# Designing a minibinder against the flagellar chaperone FliS

The target is FliS from Cellvibrionaceae, a chaperone that assists flagellin export. Its site is mostly helical, with an alanine-rich N-terminal stretch, a hydrophobic patch, and arginines nearby.

Target sequence: MSIAATQAAAHLQQQADSISPYEVIALLLDGALERLQQAKTSFCAGNLHEAQELVNRTIAIVNGLRASLDMEKGGEVAVNLNAVYEYVAARLQEDNVDDPMAVLDEASRLLAEVKQGWDGIADTGPVRAVG

Starting binder, 70 residues in three helices: SFLEEFILEKMEKLMERYIKKIEESGLSDEEKEKRIREKKEEYKAVKENKNYTDKQLIKFLGVFIQSVNN

Folding the sequences together gives this model.
């Protein structure tokens, strides 16, 4: 790692120490929802390998959302969000489900509800980052 | 990982927006060049280092979002 890259990494880390994850959470939620929609489209088209790859990417983003939660400072909201994210990730990871499309629809609905709640909080002003 | 890939994709797009914002600013040519170079090196450092945790990567993405919005 060059001296310039080391200095850049240190500068970035210093800035990162004060970052609230609020806007990042919205971007992660949008990313997951977009990939779920693409997974549904690929599944309907018979592109099962592509659909599974998109599901795997969705799971990774959902686990990123879980990693962003501040469980000690977020209280009941953080606990409830973690439970939703955990449920979604678990459902998407299940093998040999009877109705894969229903699983994708449920995951999309749950994450969309989280996103809608998240956007509503942002629109009302005094918002604290939950995690 | 897939999360890293997603974050890097978004950071690259945000870097491009930042560069355009800086180029259109009233800063001196010297200051523009410095800020653009610095942002590119930050992105490169994240892209080339595989030891960052998911939490660190999420915060780095947040820094890039803030740099465009400010």
């Amino acid at each position: 790692m060059s001296i310039a890259a080391t200095q850049a990494a240190a500068h970035l880390q210093q800035q990162a120490d004060s970052i609230s994850p609020y806007e990042v959470i919205a971007l992660l939620l949008d990313g997951a929802l977009e990939r779920l929609q693409q997974a549904k489209t690929s599944f309907c088209a018979g592109n099962l390998h592509e659909a599974q790859e998109l599901v795997n990417r969705t799971i990774a983003i959902v686990n990123g959302l879980r990693a962003s939660l501040d469980m000690e400072k977020g209280g009941e909201v953080a606990v409830n969000l973690n439970a939703v994210y955990e449920y979604v990730a678990a459902r998407l990871q299940e093998d040999n489900v009877d109705d894969p499309m229903a699983v994708l629809d449920e995951a999309s609905r749950l994450l969309a509800e989280v996103k809608q709640g998240w956007d509503g909080i942002a629109d009302t002003g005094p918002v604290r980052a939950v995690g | 990982s897939f999360l890293e890939e997603f974050i890097l994709e978004k950071m690259e797009k945000l870097m491009e927006r930042y560069i355009k914002k800086i180029e259109e600013s009233g800063l001196s040519d010297e200051e523009k060049e410095k800020r653009i170079r610095e942002k590119k090196e930050e992105y490169k450092a994240v892209k080339e280092n595989k030891n960052y945790t998911d939490k660190q990567l999420i915060k780095f993405l947040g820094v890039f979002i803030q740099s465009v919005n400010n």

All structures here are predicted, and the binding verdicts come from scoring those models, not from experiments. Each trial modifies the running best and is compared with it. Replacements are always in the binder.

## The target's N-terminal helix and hydrophobic patch

Trial 1 is E42->F + I65->G. In helix 2, E42 lies against target A8 and L12 and hydrogen-bonds to H11, while I65 in helix 3 covers target E23, V24 and L27. The pair is predicted to impair binding severely, and no reliable complex emerges. Losing either the hydrogen bond or the isoleucine's bulk could be responsible.

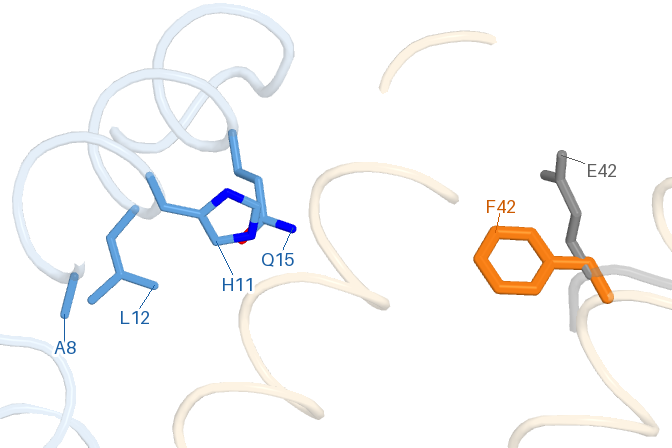
E42->F beside target A8, H11, L12 and Q15, with the old side chain gray, the new one orange and target residues blue. The close-ups each come from a single predicted structure, whose polar contacts are dashed; only those that persist from model to model count as bonds in the text.

## Helix 1 and the target's arginines

Trial 2 combines F2->L + E33->K. F2 rests on target N56, R57 and A60, whereas E33 in helix 2 has no lasting target contact. The design scores above the start and becomes the running best. L2 keeps N56 and R57, and K33 stays off the target. Leucine may fit this spot more comfortably, though the charge change could also contribute.

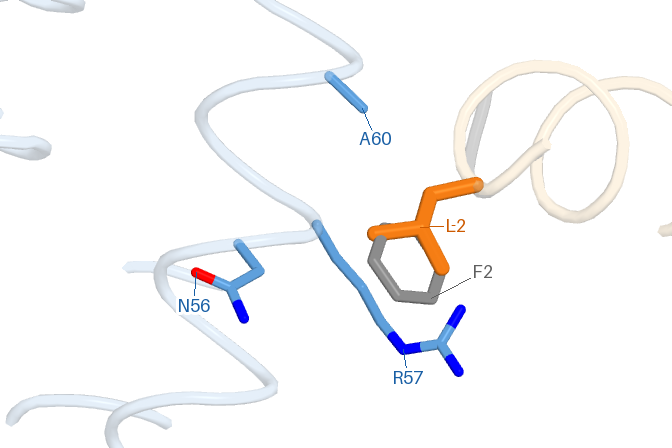
F2->L with target N56, R57 and A60.

Trial 3, E5->D, shortens the glutamate that forms a salt bridge with target R57. It is predicted to impair binding. D5 holds no steady contact, probably because aspartate, one methylene shorter, cannot reach the arginine.

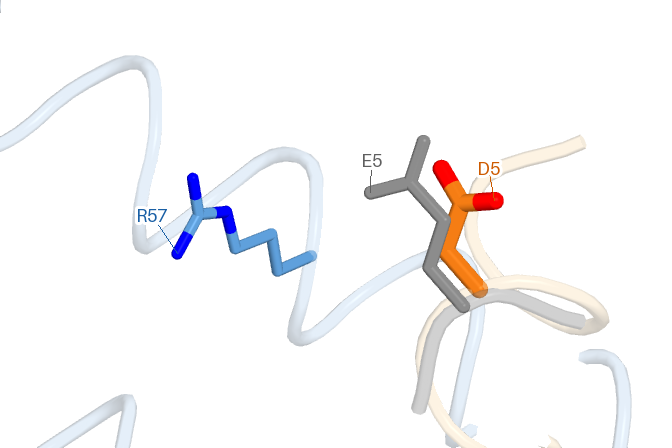
E5->D with target R57.

Trial 4 makes F6->L + E41->Y. F6 sits among target L27, L28, G31, R35 and I61, and E41 in helix 2 only grazes target A4, A5 and A8. The result scores far below the running best. L6 retains only target I61, Y41 meets target A5, and binder L3 and I65 lose contact with target G64 and E23, respectively. An underfilled pocket is a plausible cause, but the tyrosine may share the blame.

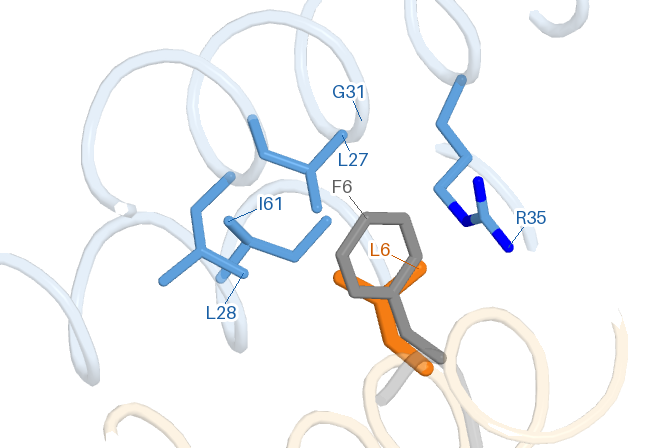
F6->L amid target L27, L28, G31, R35 and I61.

Trial 5, F6->Y + F64->Y, adds a hydroxyl to that same pocket ring and to the helix 3 ring touching target L12. Predicted binding suffers. Y64 keeps L12, but Y6 loses target G31, and the salt bridge from binder E9 to target R35 disappears. The hydroxyl at position 6 may disturb the arginine, although this pair cannot establish that.

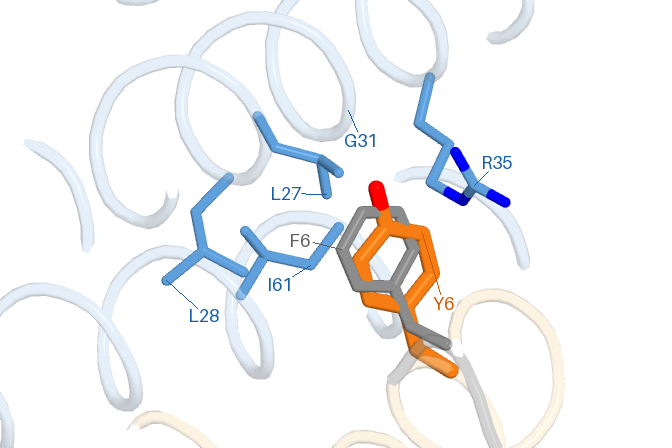
F6->Y amid target L27, L28, G31, R35 and I61.

Trial 6 tests L2->A + E41->K, changing the leucine on target N56 and R57 and the glutamate skimming the N-terminal alanines. It scores well below the running best. Binder A2 keeps only R57, K41 just brushes target A8, and binder E5 loses its salt bridge. This suggests that bulk at position 2 helps hold R57 in place.

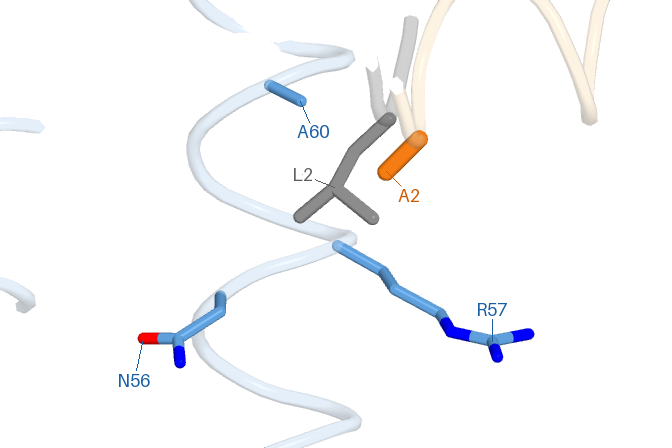
L2->A with target N56, R57 and A60.

## Helix 3 and the target's I19 loop

Trial 7 is G62->I + V63->M. G62 lies just within reach of target I19 and V24, and V63 nestles among target L12, Q15, A16 and I19. Modelled binding drops sharply, with no dependable placement of the binder. Both replacements add bulk where the chains come close, so crowding is a reasonable guess.

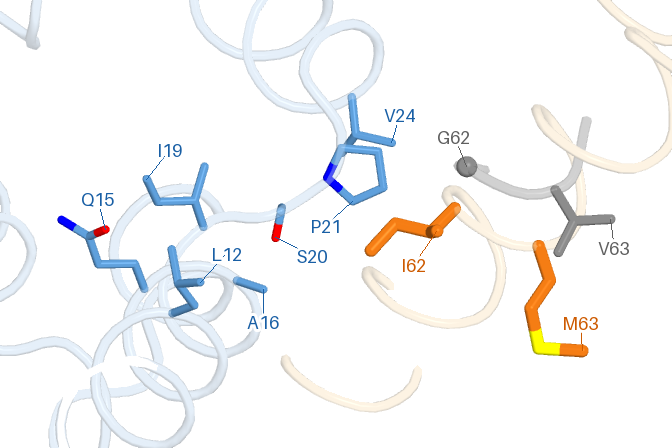
G62->I and V63->M near target L12, Q15, A16, I19 and V24.

## Charges along helix 1

Trial 8, E4->K, reverses a charge that has no stable contact with the target. It scores far above the running best and is carried forward. K4 makes no stable contact either, so contacts do not explain the gain. A lysine might ease repulsion in this glutamate-rich part of the binder.

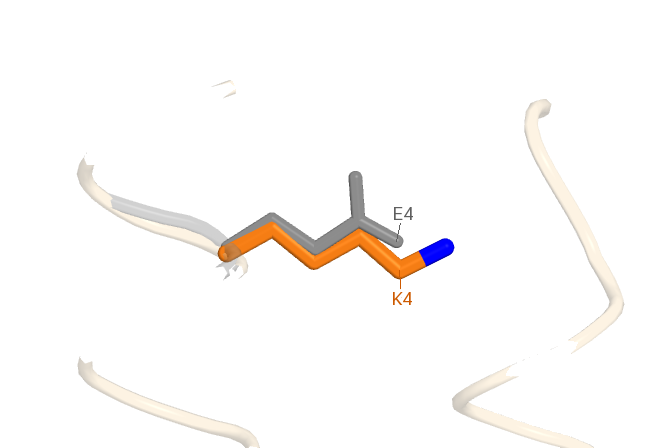
E4->K, with no target residue close enough to draw.

Trial 9 brings K10->E + F64->K. K10 leans on target L27, and F64 on target L12. The combination is predicted to impair binding greatly. Both new residues keep those partners, but binder E42 loses its hydrogen bond to target H11. Lysine is probably a poorer cover for L12 than an aromatic ring, though the charge reversal at position 10 may matter too.

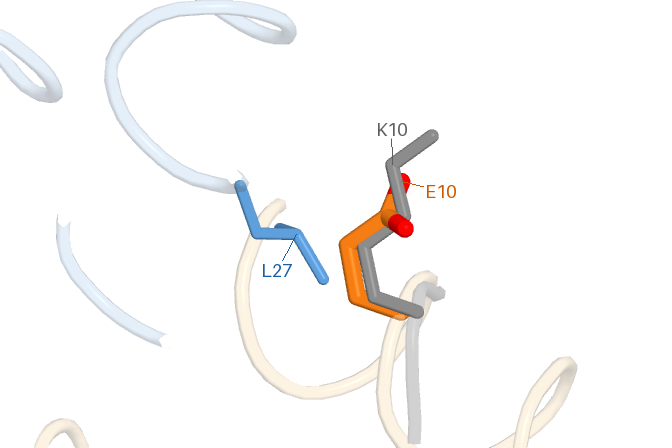
K10->E with target L27.

## The target's alanine face and I19

Trial 10 pairs A45->V + Q66->Y. A45 in helix 2 touches target A9, and Q66 in helix 3 touches target I19. This is predicted to improve binding, and both replacements join the running best. V45 now spans target A5 and A9, Y66 stays on I19, and binder E41 settles onto target A5 and A8, while binder F60 releases target Q13. More nonpolar surface against nonpolar partners likely helps, but neither replacement can be credited alone.

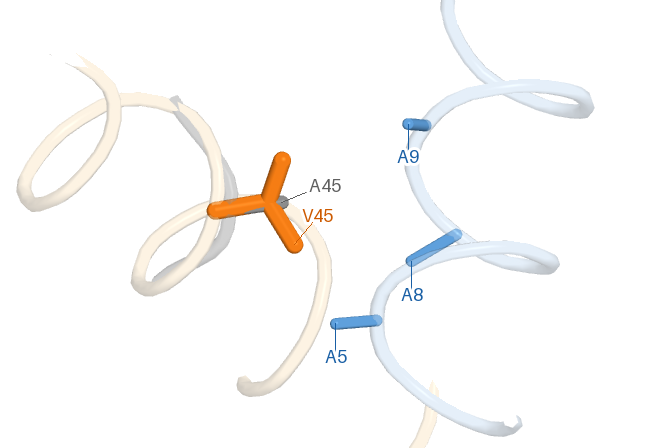
A45->V with target A5, A8 and A9.

## Around target R35 and R57

Trial 11 makes L2->A by itself, trimming the side chain on target N56 and R57. The design falls far below the running best. Binder A2 merely grazes target A60, and the bridge from binder E5 to R57 breaks again. This replacement is therefore damaging without the lysine of trial 6, supporting the idea that leucine braces this corner.

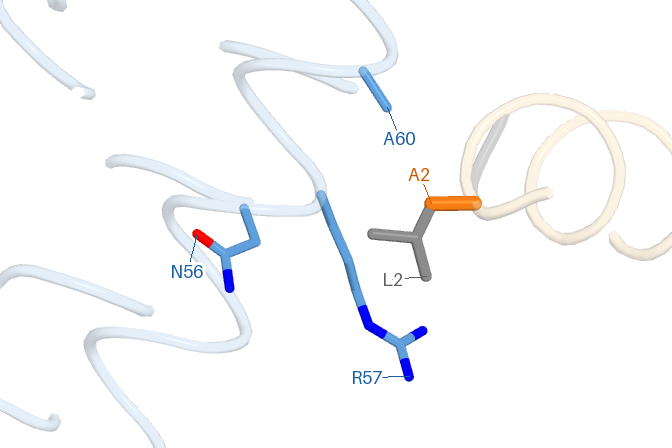
L2->A with target N56, R57 and A60.

Trial 12, E5->D + E9->F, changes the glutamates paired with target R57 and R35, respectively. The predicted loss of binding is large. Each new residue hardly reaches its arginine, and binder L3 shifts from target I61 to G64. The drop exceeds that of trial 3, which would fit both salt bridges contributing, though the background now differs.

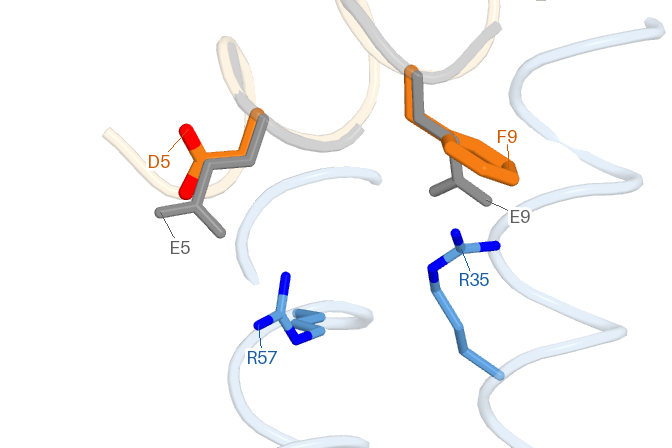
E5->D and E9->F with target R35 and R57.

Trial 13 is E5->Q + K55->E. E5 bridges to target R57, and K55 in helix 3 lightly touches target A67. It scores much lower than the running best. Neither new residue keeps a steady contact. Glutamine has glutamate's length without its charge, so position 5 appears to need both, although E55 may add to the loss.

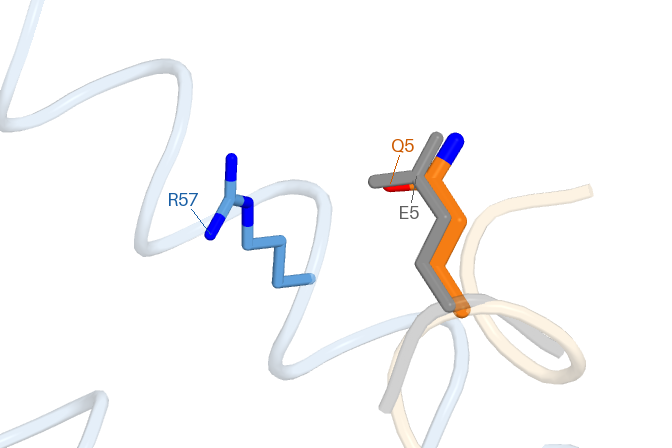
E5->Q with target R57.

Trial 14 introduces F6->M + E41->W. F6 fills the pocket between target L27, L28, G31, R35 and I61, and E41 now rests on target A4, A5 and A8. The pair is predicted to impair binding. M6 contacts target R35, R57 and I61 but leaves both leucines, and W41 loses target A8. Binder E38 gains a hydrogen bond to target H11, yet both arginine salt bridges vanish. The flexible methionine may be unsettling the arginines.

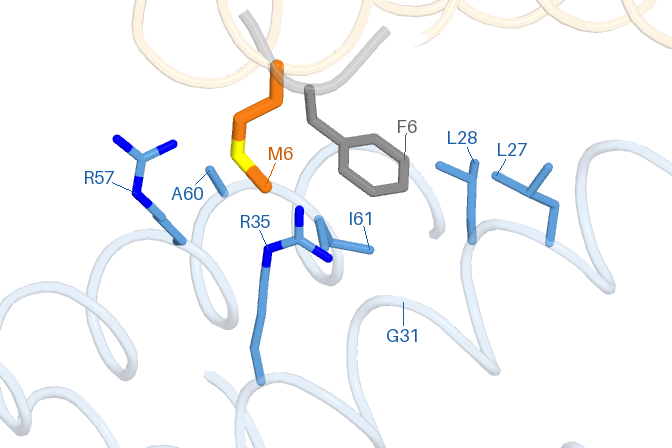
F6->M with target L27, L28, G31, R35, R57 and I61.

Trial 15, F6->W, enlarges the ring in that pocket with no other change. It scores far below the running best. W6 touches the same target residues as phenylalanine, but binder L3 comes off target I61. The indole may be too large to let helix 1 seat properly, a reminder that the same neighbors need not mean the same fit.

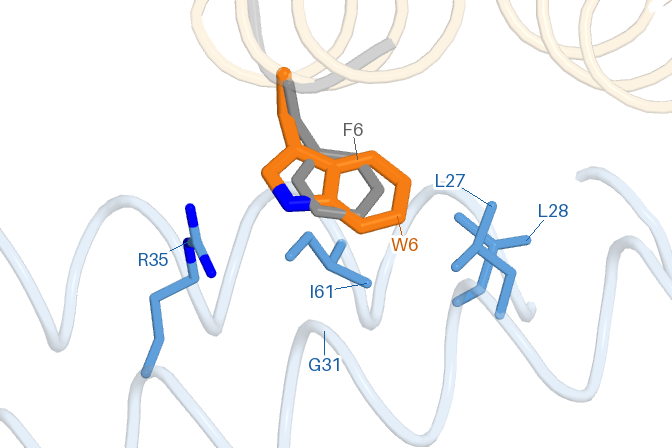
F6->W amid target L27, L28, G31, R35 and I61.

## Target H11 and the flanks of the hydrophobic patch

Trial 16, E42->Y, replaces the glutamate that touches target A8 and L12 and hydrogen-bonds to H11. Predicted binding is much weaker. Y42 keeps only L12, and neighboring binder E41 lifts off target A4 and A8. An aromatic ring seems to sacrifice both the polar contact and the close approach of helix 2, consistent with trial 1.

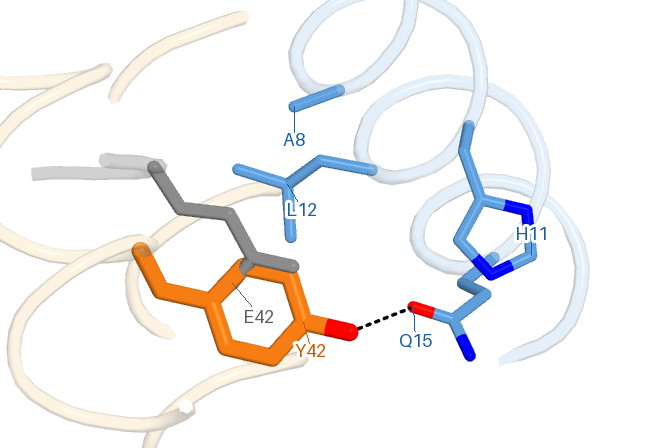
E42->Y with target A8, H11, L12 and Q15.

Trial 17 combines L2->H + L61->Q. L2 lies on target N56 and R57, and L61 in helix 3 on target V24. The design scores far below the running best, and the model gives no trustworthy binding arrangement. Both replacements make a hydrophobic contact polar, and either could account for the loss.

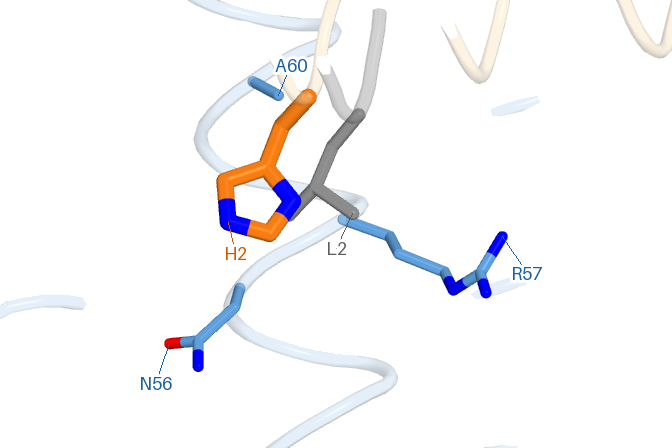
L2->H with target N56, R57 and A60.

## The whole interface

The best design overall comes from trial 10 and carries F2->L + E4->K + E33->K + A45->V + Q66->Y. It scores far above the start, with a confidently predicted interface.

Final sequence: SLLKEFILEKMEKLMERYIKKIEESGLSDEEKKKRIREKKEEYKVVKENKNYTDKQLIKFLGVFIYSVNN

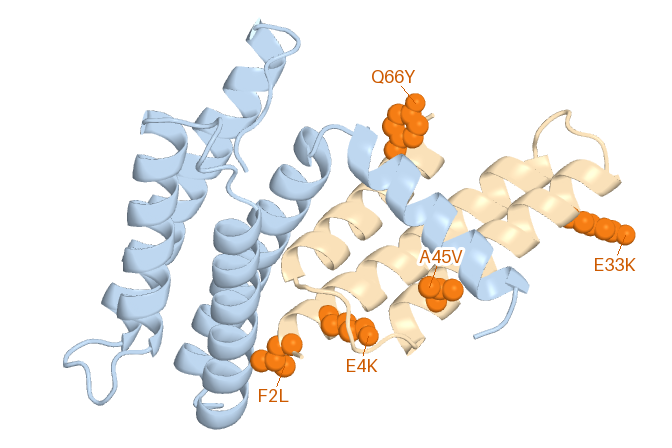
The final complex, with the target pale blue, the binder pale orange and side chains that differ from the start as orange spheres.

In helix 1, the predictions favor phenylalanine at position 6 in the pocket formed by target L27, L28, G31, R35 and I61. They also favor glutamates at 5 and 9 for target R57 and R35, leucine at 2 beside R57, and lysine at 4, away from the target.

In helix 2, they favor glutamate at 42 for target H11, and valine at 45 on the alanine face, tested only together with tyrosine at 66. Helix 3 supplies a largely hydrophobic surface of I58, F60, L61, V63, F64, I65 and Y66 across target L12, A16, I19, V24, L27 and L28.

The clearest things to avoid in these models are alanine at 2, aspartate at 5, tryptophan at 6 and tyrosine at 42. Paired replacements also caution against adding bulk at 62 and 63, stripping the side chain from 65, or making 61 and 64 polar.